Mutating a nanobody against cytochrome c oxidase subunit II

The target, cytochrome c oxidase subunit II from Cellvibrionales: MTFKRLLAISGLALCGLNTHAEPAYQACAVCHGANGEGNPAMHAPALAGQSAGYLARQLQHFRSGVRGSHPQDTYGAQMKPMASTLADDAAVKRVADYLAQLPRHNTAANIEADADAGYKQYNMKCGACHGQKGVGNEALNAPALVGVGDAYLNRQMANFKAGIRGSDPKDKFGRQMKMMAATVSDAELQQILAYLNQQN

The starting nanobody, numbered sequentially along its chain: QVQLQESGGGLVQAGGSLRLSCAASGTIDSILLMGWYRQAPGKEREFVATIDDDGDTYYADSVKGRFTISRDNAKNTVYLQMNSLKPEDTAVYYCAVILVGRNPGAYWGQGTQVTVSS

Backbone model:
């Protein structure tokens, strides 16, 4: 009777073990973290809680070379061989679905920019597709922008502006982002990121 | 400047139909996306349907199969055909256009009330 407290392992320990079930993600965790929390030092964005459709599409674009093939996309080039370790479309789907179910991590950092101006710019240029609070919209194929990481978002906006990302004819939604990225100045982007960091 | 003119809202019984329209005018270089969002009392504005510059359409799950979006590029006008209306479709419907070029960003109509009685 008194040792039944030692058998409470089913509540605490087993719940943790049940969240690590997807074998196809294990290699990804080296850079993206065991819980999809990302790693800024390795330039790997957080993936936990991201749209499954977006993740699957990006993995397919890396596998096919639609993404990561530009000579100046250093970190996208690293993702091409890693995405190719997924044997088939079913493996891509399992990884995407697994990551989408993980809790989103707070990736907010201090940004010295006007977050109120950022709200206005975000609402004007981004929120119709990415949602008012940056949580994305699966029906519009627009990923979450919160819980991803500021350095990654800055780099992706720069890549869209330069045509390093979103120029392939097979990347329809990347083309839309390339066009919108051209409408956002570097100063406005910092204001937008300051706003998004408040939306955790 | 850029102006949006909405029309077609009103009162309708459940199961009925309405057609919304929205015409964009003014200094417009390119329209990336046109669409409809709605806001019910006490709720946040939500996505309903959009149509992009390739003519591809996107719908919220709650309206798929009942609503149809279309656009007339010669008139810079977007339409929303709303069939099989339900009381939960009651909201103010806002037209939105996403512009690129000289006047970039989202532009919103003033909204038109749609009321579906049971």
């Amino acid at each position: 009777m008194t040792f039944k407290r030692l058998l409470a392992i089913s509540g605490l320990a087993l719940c943790g073990l049940n969240t690590h079930a997807e074998p196809a993600y294990q290699a990804c965790a080296v850079c993206h973290g065991a819980n999809g929390e990302g790693n800024p030092a390795m330039h790997a964005p957080a993936l936990a809680g991201q749209s499954a459709g977006y993740l699957a599409r990006q993995l397919q674009h890396f596998r096919s070379g639609v993404r990561g093939s530009h000579p100046q996309d250093t970190y996208g080039a690293q993702m091409k061989p890693m995405a190719s370790t997924l044997a088939d479309d079913a493996a891509v789907k399992r990884v995407a679905d697994y990551l989408a179910q993980l809790p989103r991590h707070n990736t907010a950092a201090n940004i010295e920019a006007d977050a109120d101006a950022g709200y206005k710019q975000y609402n004007m240029k981004c929120g119709a597709c990415h949602g008012q609070k940056g949580v994305g919209n699966e029906a519009l194929n627009a990923p979450a922008l919160v819980g991803v990481g500021d350095a990654y978002l800055n780099r992706q906006m720069a890549n869209f502006k330069a045509g390093i990302r979103g120029s392939d004819p097979k990347d329809k939604f990347g083309r839309q982002m390339k066009m919108m990225a051209a409408t956002v100045s570097d100063a406005e982007l910092q204001q937008i990121l300051a706003y998004l960091n408040q939306q955790n | 400047q850029v102006q949006l003119q909405e029309s077609g809202g009103g009162l309708v019984q459940a199961g009925g139909s309405l057609r919304l329209s929205c015409a964009a005018s003014g200094t417009i270089d390119s329209i990336l996306l046109m669409g409809w969002y709605r806001q019910a009392p006490g709720k946040e504005r939500e996505f309903v349907a959009t149509i992009d510059d390739d003519g591809d359409t996107y719908y919220a799950d709650s309206v798929k199969g009942r609503f149809t979006i279309s656009r007339d590029n010669a008139k810079n006008t977007v339409y929303l055909q709303m069939n099989s209306l339900k009381p939960e479709d009651t909201a103010v419907y806002y037209c939105a256009v996403i512009l690129v070029g000289r006047n970039p960003g989202a532009y919103w109509g003033q909204g038109t009330q749609v009321t579906v009685s049971s």

All structures and binding effects described here were predicted by computation, not measured.

The first design carried V100F in the nanobody's CDR3, where valine packed against the target's Met179. Predicted affinity was higher, and this design became the incumbent. Phe100 kept the methionine contact, while nearby binder Ile98 picked up target Ala128 and binder Leu32 let go of Met179. The broad ring probably covered the flexible, nonpolar methionine better than valine had.

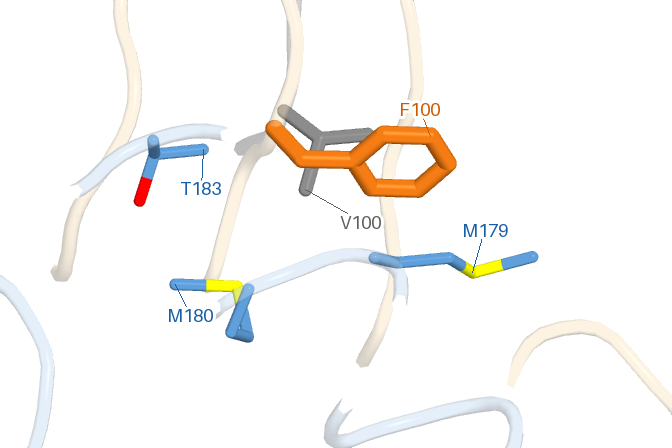
V100F beside target Met179, Met180 and Thr183, with the old side chain gray, the new one orange and the target's residues blue. Dashes in these pictures mark polar contacts in a single prediction; the discussion ignores those that don't recur across predictions.

S30N changed a CDR1 serine that had no consistent contact with the target. Predicted affinity rose, and the mutation joined Phe100 in the incumbent. The asparagine made no lasting contact either, so the interface did not explain the gain.

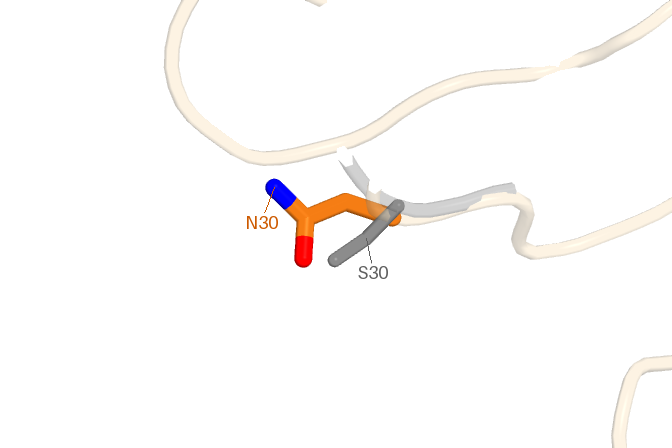
S30N, with no target residue close enough to draw.

In CDR2, T50G removed a threonine side chain that rested on the target's Leu140. The result was higher predicted affinity, so Gly50 was carried forward too. Glycine made no steady contact of its own. Removing a branched, partly polar group may have let the surrounding hydrophobic residues settle more comfortably around the leucine.

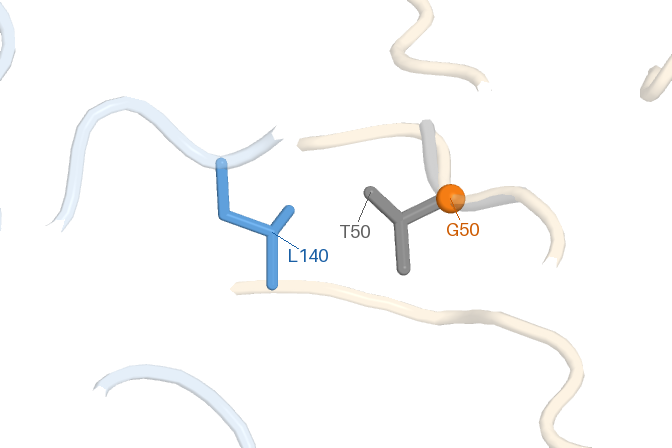
T50G next to target Leu140.

D54G replaced a CDR2 aspartate that formed salt bridges with target Lys172 and Arg175. Predicted affinity was lower than the incumbent's, and the aspartate stayed. Gly54 had no regular partner on the target, and the likely cost was the loss of a negative charge facing the basic side of that helix.

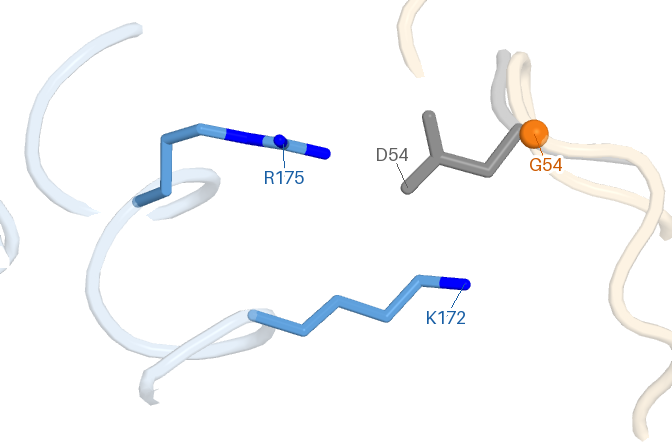
D54G with target Lys172 and Arg175.

Y59D put an acid in place of a CDR2 tyrosine that only grazed the target's Ala139. Predicted affinity was essentially unchanged, and the incumbent stood. Asp59 was just as peripheral, which suggested that neither ring nor charge mattered much here.

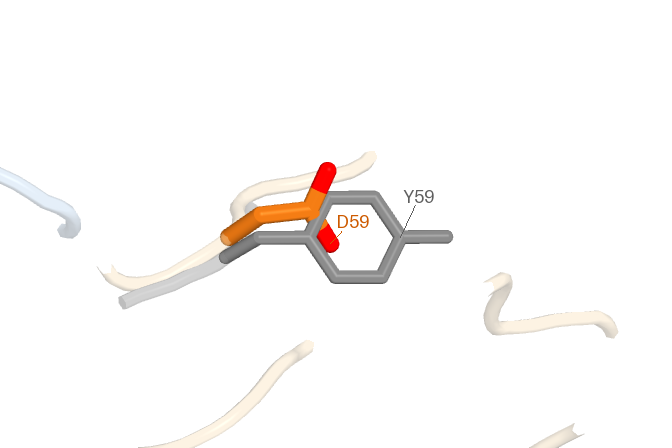
Y59D, with no target residue within drawing range.

Back in CDR3, G105L added a side chain where glycine lay in faint contact with target Met124, Lys125 and Met180. This design had much lower predicted affinity and was dropped. Leu105 did pack against Met124, but its bulk probably crowded a spot where the loop ran close to the target helix. The loop may also have needed glycine's backbone freedom.

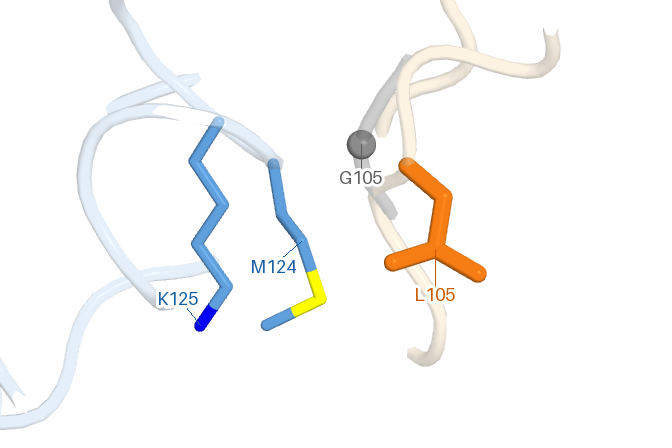
G105L alongside target Met124 and Lys125.

Y58I exchanged a CDR2 tyrosine that lay against target Leu140 and Phe173. Predicted affinity held about level, leaving the incumbent in place. Ile58 reached only Leu140. Elsewhere, binder Asp53 gained a hydrogen bond to target Gln176, packing against target Lys172 passed from binder Asp56 to Asp54, and binder Ile98 lost target Met180. These gains and losses may have roughly cancelled.

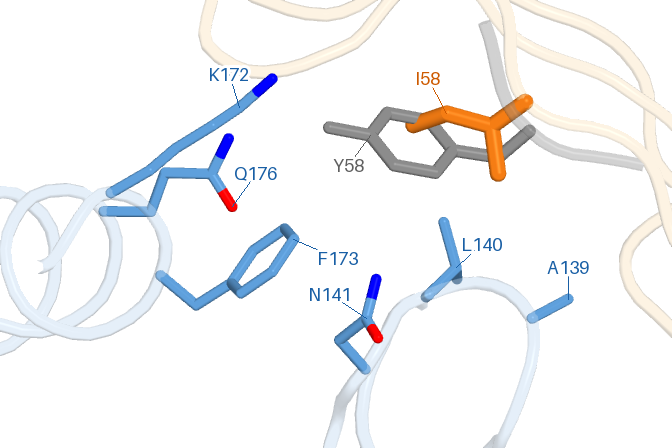
Y58I among target Ala139, Leu140, Asn141, Lys172, Phe173 and Gln176.

P104I altered the CDR3 proline that sat against the target's Thr183. Predicted affinity fell, and the proline was retained. Ile104 touched target Lys125 as well as Thr183, and binder Phe100 reached target Met180, so a shortage of contacts was not the evident problem. Proline restricts the backbone and may have been holding the loop in a suitable shape.

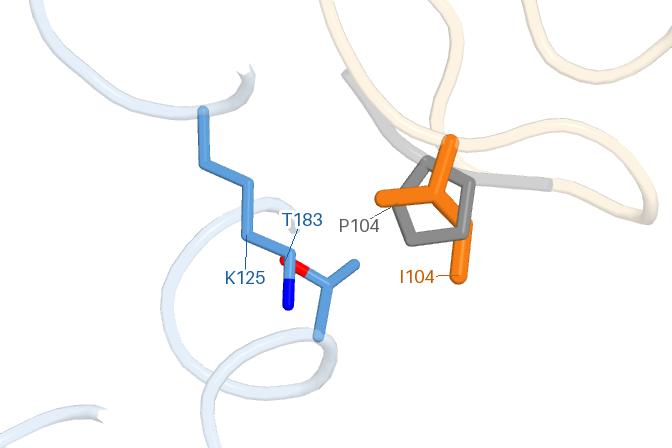
P104I with target Lys125 and Thr183.

G105M returned to the CDR3 glycine that brushed target Met124, Lys125 and Met180. Predicted affinity was lower than the incumbent's, though the drop was smaller than with leucine, and glycine stayed. Met105 packed on target Met124, while binder Ile98 slipped off Met180. An unbranched chain was perhaps easier to accommodate, but both substitutions pointed to a position with little room or a backbone that needed glycine.

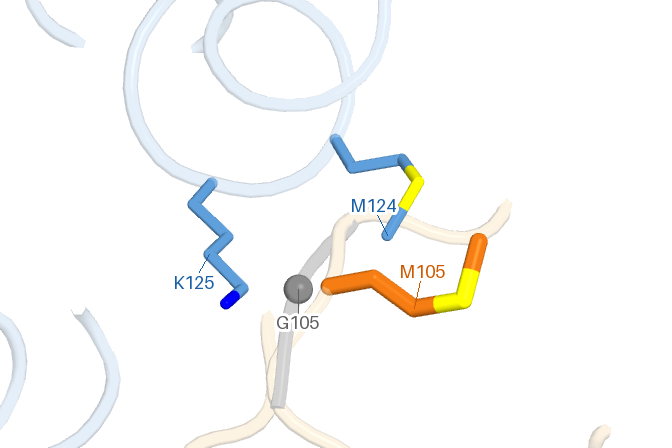
G105M alongside target Met124 and Lys125.

F100Y added a hydroxyl to the incumbent's CDR3 ring on target Met179. There was no appreciable change in predicted affinity, and phenylalanine remained. Tyr100 packed on the same methionine, consistent with the ring doing the work and the hydroxyl adding little.

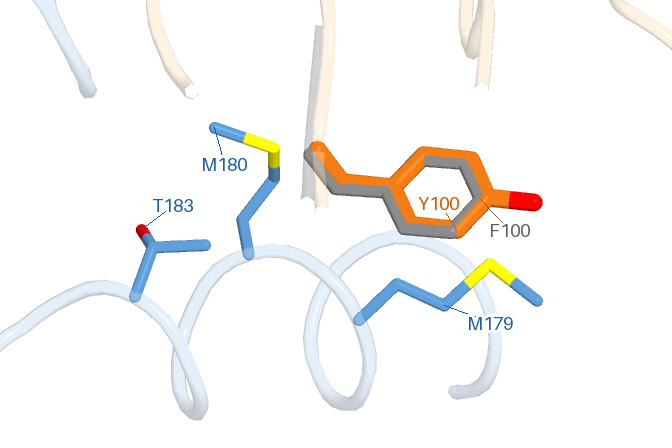
F100Y near target Met179, Met180 and Thr183.

Y59F took the hydroxyl off the CDR2 tyrosine that skimmed target Ala139. Predicted affinity stayed about the same, and the mutation was not adopted. Phe59 hardly met the alanine either. With aspartate also tolerated, this position appeared to lie outside the working interface.

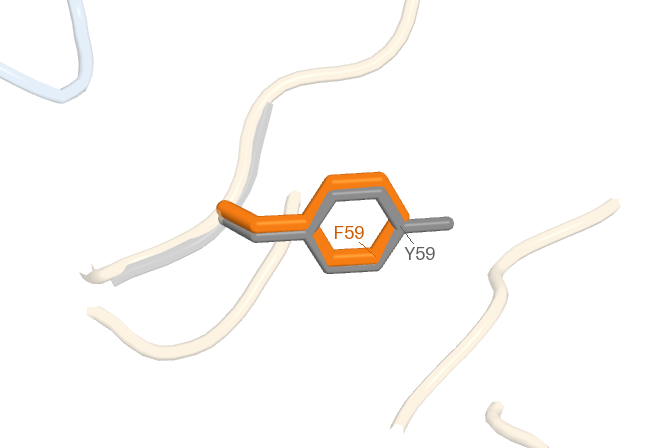
Y59F, with no target residue near enough to show.

D53Q neutralized a CDR2 aspartate that had formed a salt bridge with target Arg175 in the starting design but, in the incumbent, only lightly touched Arg175 and Met179. The design matched the incumbent fairly closely in predicted affinity and did not replace it. Gln53 leaned on Met179. Unlike Asp54, this acid seemed dispensable, presumably because it was no longer firmly paired.

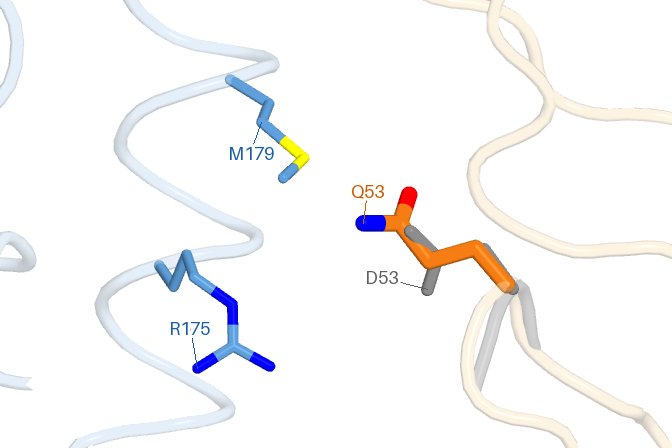
D53Q beside target Arg175 and Met179.

L32K introduced a positive charge in CDR1, where leucine packed against target Gln176 and Met180. Predicted affinity was far lower, and the design was set aside. Lys32 contacted Gln176 and Met179 but not Met180. Binder Asp52 lost its hydrogen bond to Gln176, Asp54 its salt bridge to target Arg175, and Asp56 its packing on target Lys172. New packing of binder Glu44, Phe47 and Phe100 on target Lys133, Asn137 and Met180, respectively, did not compensate. The charge probably suited the methionine patch poorly and unsettled the neighboring polar network.

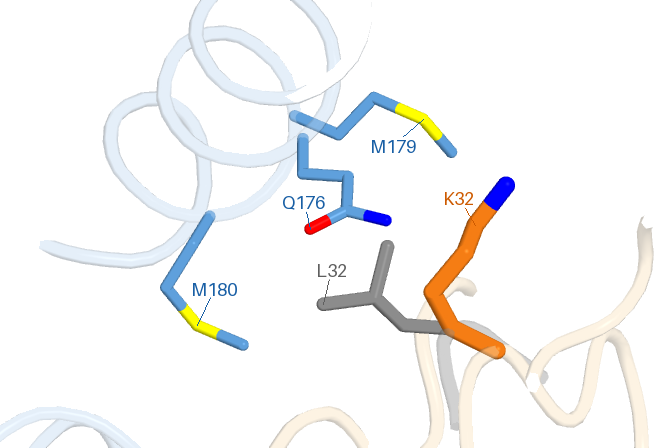
L32K with target Gln176, Met179 and Met180.

A106V enlarged a CDR3 alanine whose backbone was hydrogen bonded to the backbone of target Met124. Predicted affinity went down, so alanine was kept. Val106 preserved the bond and added packing against target Ala128. A branched side chain may have fitted awkwardly where the two main chains came so close.

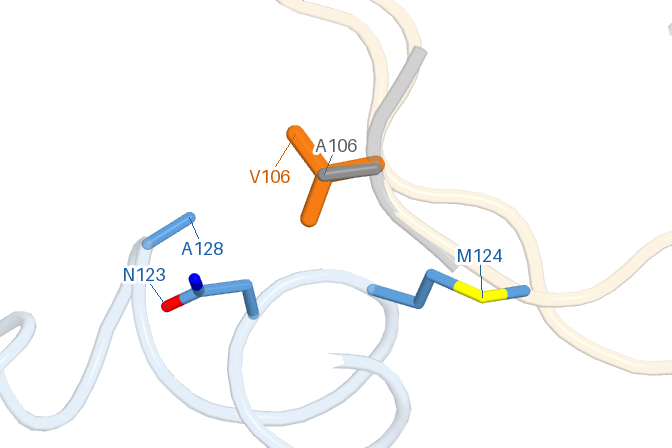
A106V near target Asn123, Met124 and Ala128.

L32T placed a shorter, more polar residue at the CDR1 leucine touching target Gln176 and Met180. Lower predicted affinity ruled it out, although the penalty was milder than with lysine. Thr32 held on to Gln176 alone. Both replacements had given up Met180, suggesting that leucine's nonpolar reach to that methionine was what counted.

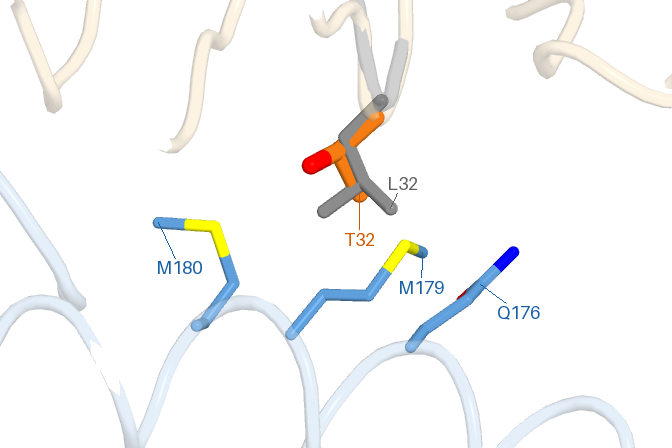
L32T with target Gln176, Met179 and Met180.

The best design overall was S30N+T50G+V100F, with much higher predicted affinity than the starting nanobody and an interface modelled with moderate confidence.

Its sequence: QVQLQESGGGLVQAGGSLRLSCAASGTIDNILLMGWYRQAPGKEREFVAGIDDDGDTYYADSVKGRFTISRDNAKNTVYLQMNSLKPEDTAVYYCAVILFGRNPGAYWGQGTQVTVSS

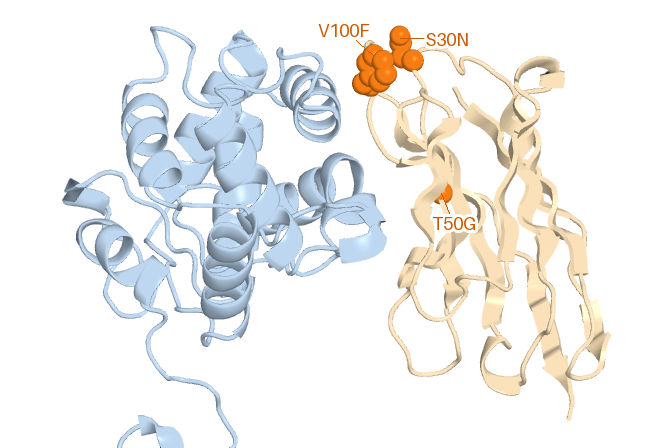
The whole final complex, with the target pale blue, the binder pale orange and the side chains that differ from the start as orange spheres.

Against this target, the predictions favored nonpolar cover for Met179 and Met180, supplied by an aromatic ring at binder position 100 and leucine at 32, alongside Ile98. They favored an acid at binder position 54 facing target Lys172 and Arg175, with binder Asp52 and Asp56 also pairing with the lysine. Around target Leu140, the model placed binder Leu33, Phe47 and Tyr58; isoleucine served about as well at 58, and glycine was preferred to threonine at 50. Binder Tyr37 on target Ala128 and binder Glu44 with target Lys133 also contributed contacts but were never mutated. Asn30 was favored for no visible reason, while positions 53 and 59 tolerated the changes tried.

The predictions argued against polar or charged residues at binder position 32, removing the acid at 54, and replacing Pro104, Gly105 or Ala106 with bulkier side chains. In that stretch of CDR3, each larger residue added packing and still lowered predicted affinity.